# Side-chain requirements of a minibinder against nicotinamidase

A lone cysteine, set among valine, threonine and leucine side chains, marks one end of the site examined here on a nicotinamidase from Enterobacteriaceae. All structures and binding outcomes are computed; none comes from an assay.

Target sequence: MTVYSAFFDNGRRQKTTLDDWLRDHEIDELIIMGLATDYCVKFTVLDALQLGYKVNVITDGCRGVNIQPQDSAHAFMEMSAAGATLYTLADWEETQE

Starting 88-residue minibinder: QLYMFAFKPKSKSKAEVHVFKNVDDVELSLNEKDELVLRVEEDGKSYEFIFGKTNLSEKEANELSKILRRIIKKSSSKEFFLFLFSSV

Modelled complex:
Amino acid sequence: MTVYSAFFDNGRRQKTTLDDWLRDHEIDELIIMGLATDYCVKFTVLDALQLGYKVNVITDGCRGVNIQPQDSAHAFMEMSAAGATLYTLADWEETQE
Amino acid sequence: QLYMFAFKPKSKSKAEVHVFKNVDDVELSLNEKDELVLRVEEDGKSYEFIFGKTNLSEKEANELSKILRRIIKKSSSKEFFLFLFSSV
Repeated sequence: MTVYSAFFDNGRRQKTTLDDWLRDHEIDELIIMGLATDYCVKFTVLDALQLGYKVNVITDGCRGVNIQPQDSAHAFMEMSAAGATLYTLADWEETQE
Repeated sequence: QLYMFAFKPKSKSKAEVHVFKNVDDVELSLNEKDELVLRVEEDGKSYEFIFGKTNLSEKEANELSKILRRIIKKSSSKEFFLFLFSSV
């Protein structure tokens, strides 16, 4: 299985162009959701945090593979422990008022 | 508003990244082959991306589609939204 991250490909051996593109556009805060929570979403969030971005995750906008029933919950705990802010969509919407 | 939709089709060696500045509408749906499809409308033009086979139900795809629309409605010009999909 090839590990996918928006920031690093080929088993984390090469950067994608995303980091450079974001810096060129002066973007330092990300809002992330998608598929799958326990795979590319988790890896992308962890990579973004390591690269110095502020990361927000919309948890009810994520869906997991869940080979084990708790895989999504564990992935969210890893993201939070690494410094991501987790929102439900409703809570995030309240911050935009 | 700046939106990026990034995905890696199983048939390709690299992720595809698509960036939009002004999104008028989005929709996630399943086509007849049970492939996840993203439709984006920007400045009167429609773009369609086929992400690949998925085990999401039609209900789940609709739920995600509604979440995306609510985000588009509420987002500010300084936030960068990233929607990710990887076919497994």

Binder residues 79–85 form a strand that pairs with the target backbone from Ile31 to Leu35 and brings binder Leu84 against that cysteine, Cys40. A binder helix covers target Met33, Arg63, Leu89 and Trp92. Every substitution below is in the binder, and each round is compared with the reference, the best design so far.

## 1. p.Leu64Ile/p.Ser75Pro

Given p.Leu64Ile/p.Ser75Pro, the binder is predicted to bind the target about as before. In the helix, Ile64 keeps target Arg63 but loses Gly61, while loop residue 75 gives up only a glancing contact. Binder Glu60 gains a salt bridge to target Arg63, possibly offsetting helix contacts lost at target Trp92. The starting design remains the reference.

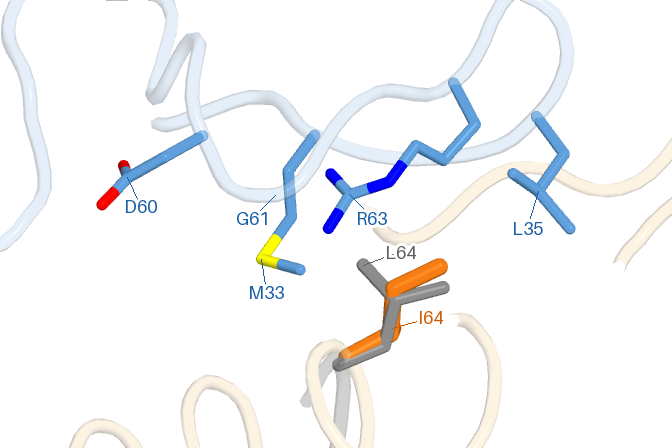
The p.Leu64Ile site, with the old side chain gray, the new orange, and target residues including Gly61 and Arg63 blue. Each close-up shows one of several predicted models, with close polar atoms joined by dashes; the text follows the consensus of the predictions, so the two can differ.

## 2. p.Phe83Trp/p.Ser86Thr

For p.Phe83Trp/p.Ser86Thr, the computed binding verdict is neutral. The larger ring at strand position 83 reaches the same target residues, Met33 and Gly34. Just beyond the strand, Thr86 retains target Cys40 but loses Tyr4 and the backbone hydrogen bond to Leu35. Neither substitution is kept.

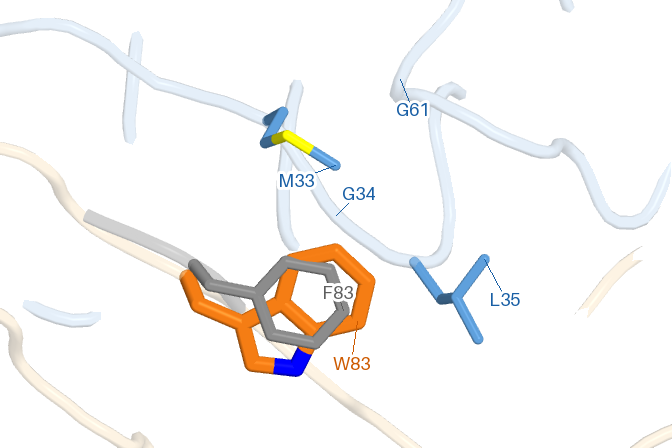
The p.Phe83Trp site with target Met33, Gly34, Leu35 and Gly61.

## 3. p.Glu60Asp/p.Phe85Leu

Should p.Glu60Asp/p.Phe85Leu be made, recognition of the target is expected to continue essentially unaltered. Helix residue Asp60 forms a salt bridge with target Arg63, perhaps adding little because binder Glu63 already pairs with that charge. Leucine at 85 meets target Leu35 as phenylalanine does. The reference stands.

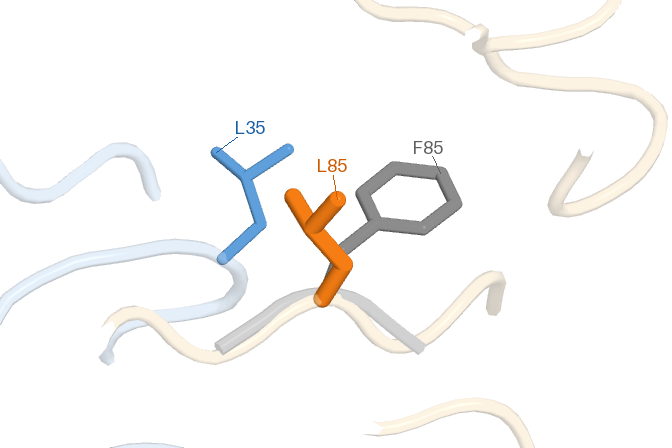
The p.Phe85Leu site beside target Leu35.

## 4. p.Leu56Met/p.Glu63Tyr

It would seem that p.Leu56Met/p.Glu63Tyr leaves predicted affinity about where it was. Methionine preserves the loop's contacts with target Leu35 and Arg63. Tyr63 forfeits the salt bridge to that arginine, but binder Glu60 forms one, suggesting that the two acids can stand in for each other. The pair is dropped.

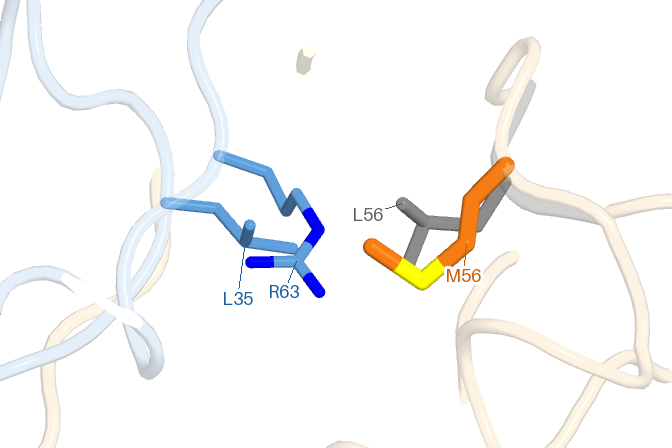
The p.Leu56Met site with target Leu35 and Arg63.

## 5. p.Glu79Tyr/p.Phe85Tyr

The binder carrying p.Glu79Tyr/p.Phe85Tyr is modelled as binding no differently. Tyr79 removes a negative charge near target Glu29, lies against Glu29, Ile31 and Gln96, and preserves the hydrogen bond to Gln96. Tyr85 still meets target Leu35. These contacts do not explain why relieving the repulsion brings no gain, and the reference is unchanged.

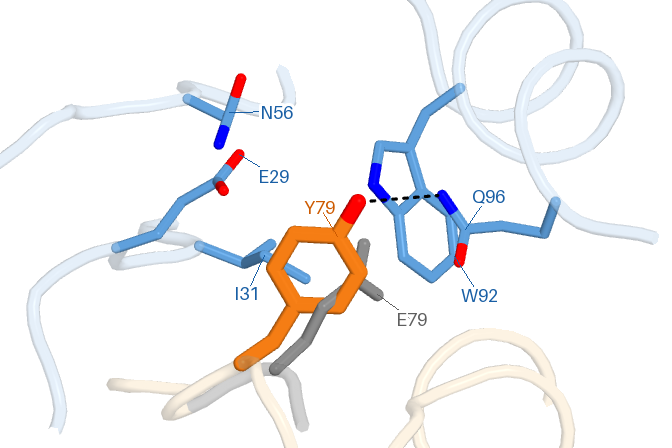
The p.Glu79Tyr site with target Glu29, Ile31, Trp92 and Gln96.

## 6. p.Phe81Gly/p.Leu82Lys

If the binder is given p.Phe81Gly/p.Leu82Lys, its predicted binding stays much the same. In mid-strand, Gly81 abandons target Ile31 and Met33, while Lys82 loses the backbone bonds to both and the contact with Ile32. Binder Ser87 gains a backbone bond to target Leu35, which hardly accounts for such losses being tolerated. Neither substitution is carried forward.

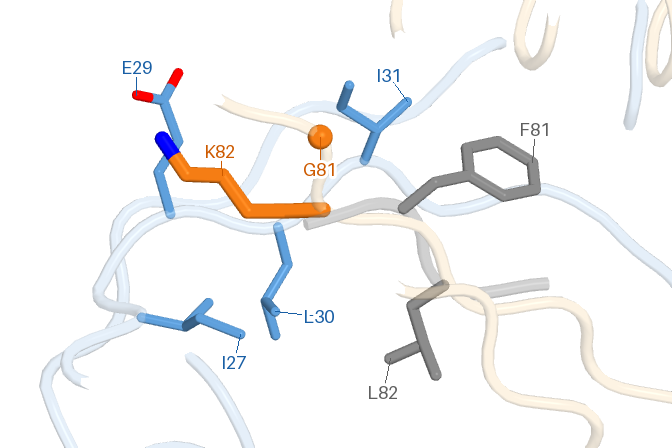
The p.Phe81Gly/p.Leu82Lys sites, with the old binder laid onto the new pose, near target Ile27, Glu29, Leu30 and Ile31.

## 7. p.Leu2Asn/p.Glu79Gln

For p.Leu2Asn/p.Glu79Gln, the predicted binding verdict is favorable. Gln79 hydrogen-bonds to target Glu29, where glutamate places a like charge, and retains Ile31 and Gln96. Position 2, in the first strand, loses only a marginal contact with target Ile27. Exchanging repulsion for a hydrogen bond is a plausible cause, though neither substitution is tested alone. Both enter the reference.

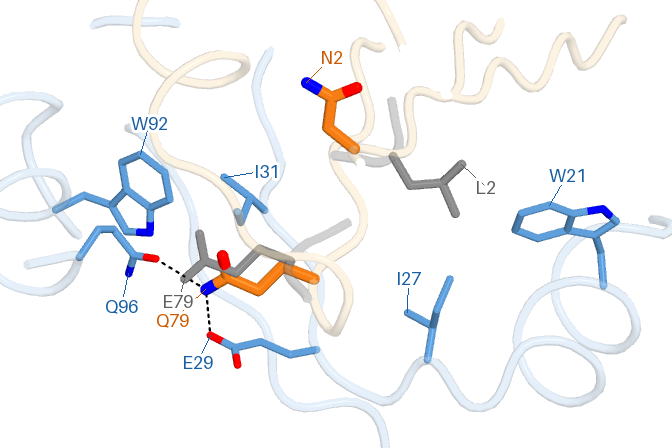
The p.Leu2Asn/p.Glu79Gln sites with target Ile27, Glu29, Ile31 and Gln96.

## 8. p.Gln79Tyr/p.Phe80Asn

Should p.Gln79Tyr/p.Phe80Asn be made, modelled recognition continues at about the same level. Tyr79 loses the hydrogen bonds to target Glu29 and Gln96, and the small, polar Asn80 relinquishes target Trp21, Leu22 and Leu30. Binder Phe5 now reaches Trp21 and Leu22, so another ring may compensate on this hydrophobic patch. The reference is retained.

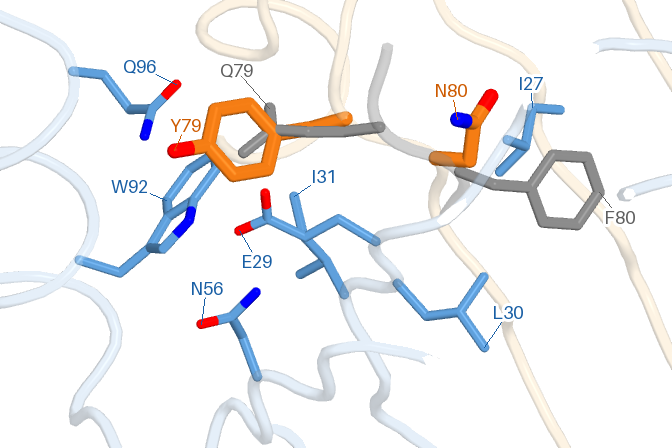
The p.Gln79Tyr/p.Phe80Asn sites with target Ile27, Glu29, Leu30, Ile31 and Gln96.

## 9. p.Met4Gly/p.Ser86Gln

It appears that p.Met4Gly/p.Ser86Gln leaves computed affinity higher. The longer Gln86 reaches target Tyr4 while keeping Cys40 and the backbone bond to Leu35. Position 4 has no stable target contact in either design, but nearby binder Ala6 now meets target Ala6. Removing methionine may let the first strand settle closer, although the contributions cannot be separated. This design becomes the reference.

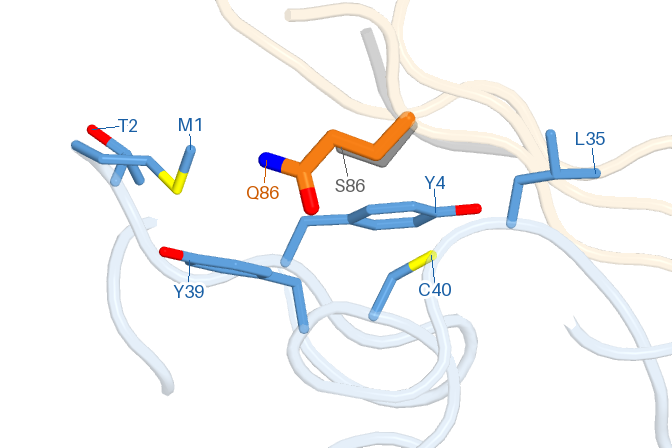
The p.Ser86Gln site with target Tyr4, Leu35, Tyr39 and Cys40.

## 10. p.Ser77Arg/p.Phe80Val

In the prediction, p.Ser77Arg/p.Phe80Val makes the binder bind worse. Val80 maintains the backbone pairing but loses target Leu18, Trp21 and Leu30, while loop residue 77 only grazes target Ile27 before and after. Reduced hydrophobic coverage is a likely factor, and here binder Phe5 gains no compensating contact as it does in round 8. The pair is discarded.

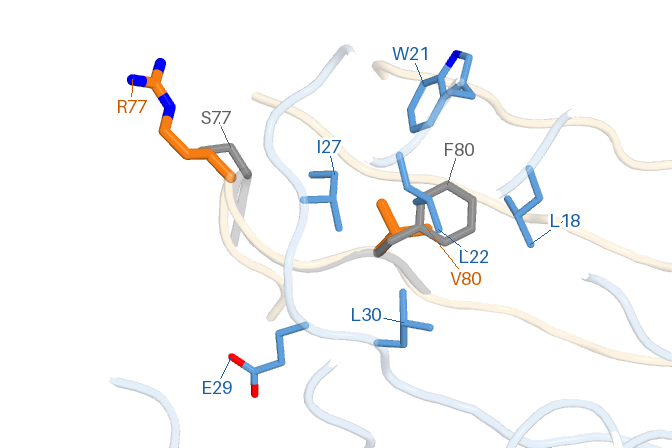
The p.Ser77Arg/p.Phe80Val sites with target Leu18, Trp21, Leu22, Ile27 and Leu30.

## 11. p.Phe83Leu/p.Leu84Val

Given p.Phe83Leu/p.Leu84Val, the binder is expected to bind about equally well. Both strand residues shrink: Leu83 keeps only target Met33, and Val84 loses target Ile32 and Val41 but retains Cys40 and Thr44. Preserved backbone bonds and nonpolar character may suffice in this setting. The reference does not change.

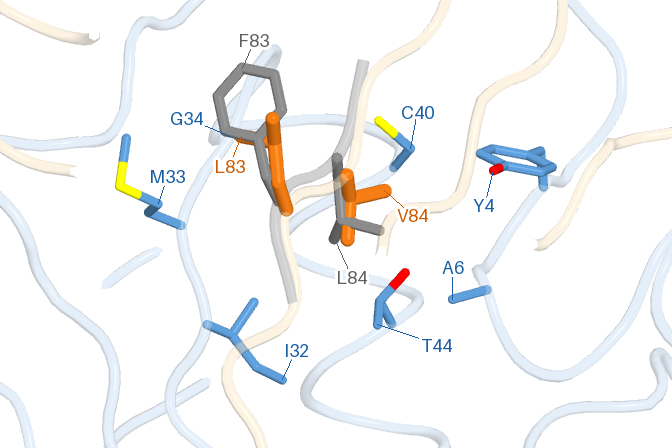
The p.Phe83Leu/p.Leu84Val sites with target Ile32, Met33, Gly34, Cys40 and Thr44.

## 12. p.Ala6Arg/p.Gln79Met

For p.Ala6Arg/p.Gln79Met, the computed binding verdict is unfavorable. Binder Ala6 rests against target Tyr4 and Ala6, with a backbone hydrogen bond to the tyrosine; the bulky arginine keeps none of this. Met79 still touches target Glu29 and Ile31 but lacks the amide that bonds to Glu29 and Gln96. Either loss could matter, and neither substitution is kept.

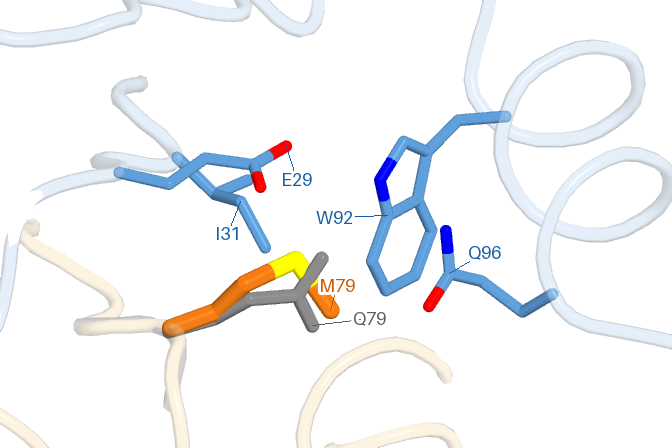
The p.Gln79Met site with target Glu29, Ile31, Trp92 and Gln96.

## 13. p.Phe81Leu/p.Phe83His

Should p.Phe81Leu/p.Phe83His be made, recognition is predicted to improve. Leu81 covers target Ile31 and Met33 as phenylalanine does, whereas His83 largely withdraws from Met33, Gly34 and Leu35. Elsewhere, binder Lys14 gains contact with target Thr16 and a hydrogen bond to the Lys15 backbone. Smaller side chains may let the binder reseat, but the local contacts do not explain the gain. Both substitutions join the reference.

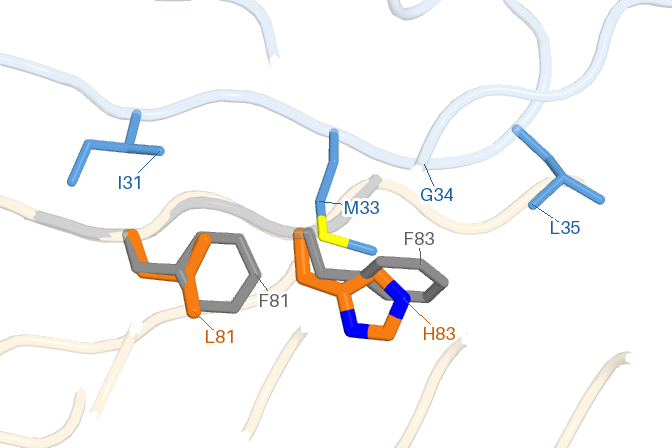
The p.Phe81Leu/p.Phe83His sites with target Ile31, Met33, Gly34 and Leu35.

## 14. p.Leu81Gln/p.Leu84Arg

It would seem that p.Leu81Gln/p.Leu84Arg leaves predicted affinity far lower. Gln81 loses target Met33, and Arg84 exchanges target Val41 and Thr44 for Tyr4 and Ala6, with its backbone pairing intact. Placing an amide and a charge against largely nonpolar surfaces probably costs more in lost hydration than arginine's new hydrogen bond to the Tyr4 backbone repays. The reference keeps both leucines.

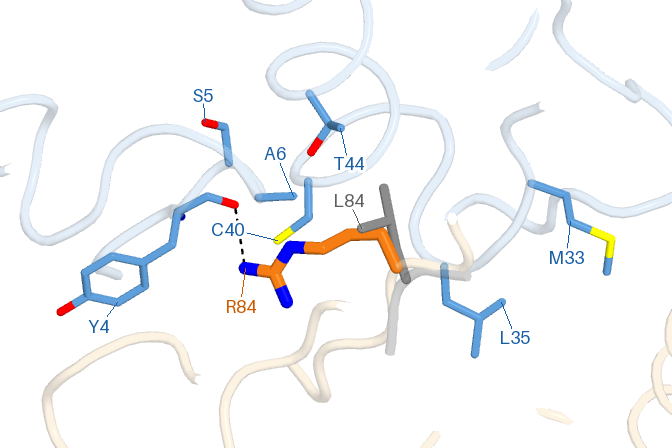
The p.Leu84Arg site with target Tyr4, Ala6, Cys40 and Thr44.

## 15. p.Arg70Trp/p.Phe85Met

With p.Arg70Trp/p.Phe85Met, the binder is modelled as binding much as before. In the helix, Trp70 stays against target Leu89 and Glu93, replacing the salt bridge to Glu93 with a hydrogen bond, perhaps an even exchange. Position 85 bonds to target Tyr4 through its backbone, which methionine also supplies. The pair is not adopted.

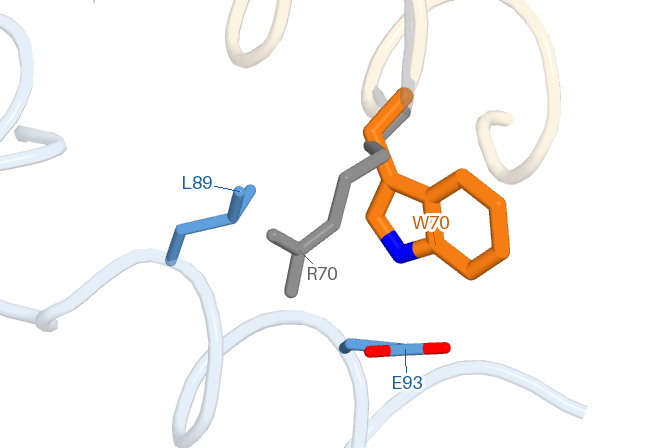
The p.Arg70Trp site with target Leu89 and Glu93.

## 16. p.Phe80Trp/p.Leu84Val

If given p.Phe80Trp/p.Leu84Val, the binder is predicted to bind far worse. Trp80 loses target Leu18 despite its size, Val84 loses target Val41, and binder Lys14 parts from target Lys15 and Thr16. Valine's tolerance in round 11 casts suspicion on tryptophan, but the background differs, and disturbing both hydrophobic sites together may be what matters. Neither substitution is retained.

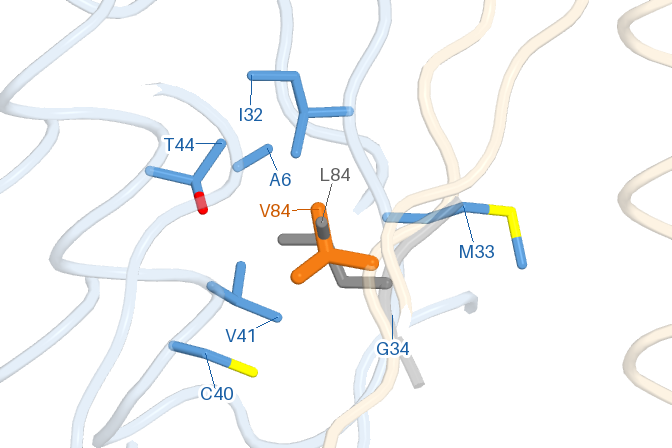
The p.Leu84Val site with target Ile32, Cys40, Val41 and Thr44.

## The resulting design and the target's preferences

The best design is that of round 13, carrying p.Leu2Asn/p.Met4Gly/p.Glu79Gln/p.Phe81Leu/p.Phe83His/p.Ser86Gln. Its predicted binding is far better than that of the starting design, and its interface is modelled with confidence.

Final sequence: QNYGFAFKPKSKSKAEVHVFKNVDDVELSLNEKDELVLRVEEDGKSYEFIFGKTNLSEKEANELSKILRRIIKKSSSKQFLLHLFQSV

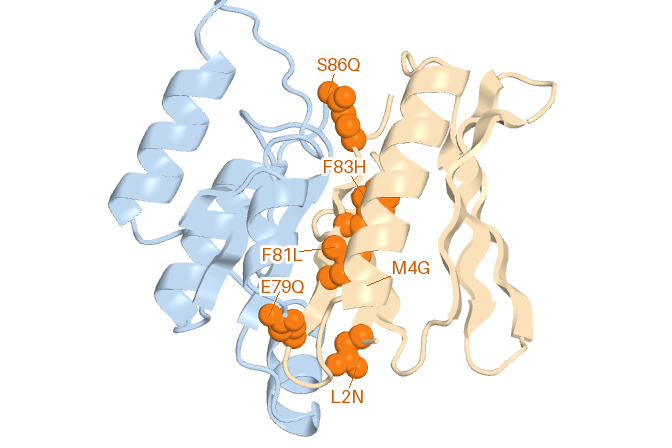
The whole final complex, with the target pale blue, the binder pale orange and side chains that differ from the start as orange spheres.

The predictions favor a binder strand paired with the target backbone from Glu29 to Leu35 and anchored by well-fitted hydrophobic side chains. Phenylalanine suits position 80, against target Leu18, Trp21 and Leu22. Leucine suits 84, against target Cys40, Val41 and Thr44, and 81, over target Ile31 and Met33. Alongside, binder Ile67 and Ile71, never varied, cover the surface around target Leu89.

At the margins, the favored designs carry a neutral hydrogen-bonding glutamine at 79, small residues at 4 and 6, histidine at 83 and glutamine at 86. The substitutions tried in the helix and at 85 bring no net gain. The predictions argue against an acid beside target Glu29, arginine at binder position 6, valine or tryptophan at 80, and polar or charged residues at 81 and 84 together. Because every substitution is tested in a pair, each single-position preference remains an inference.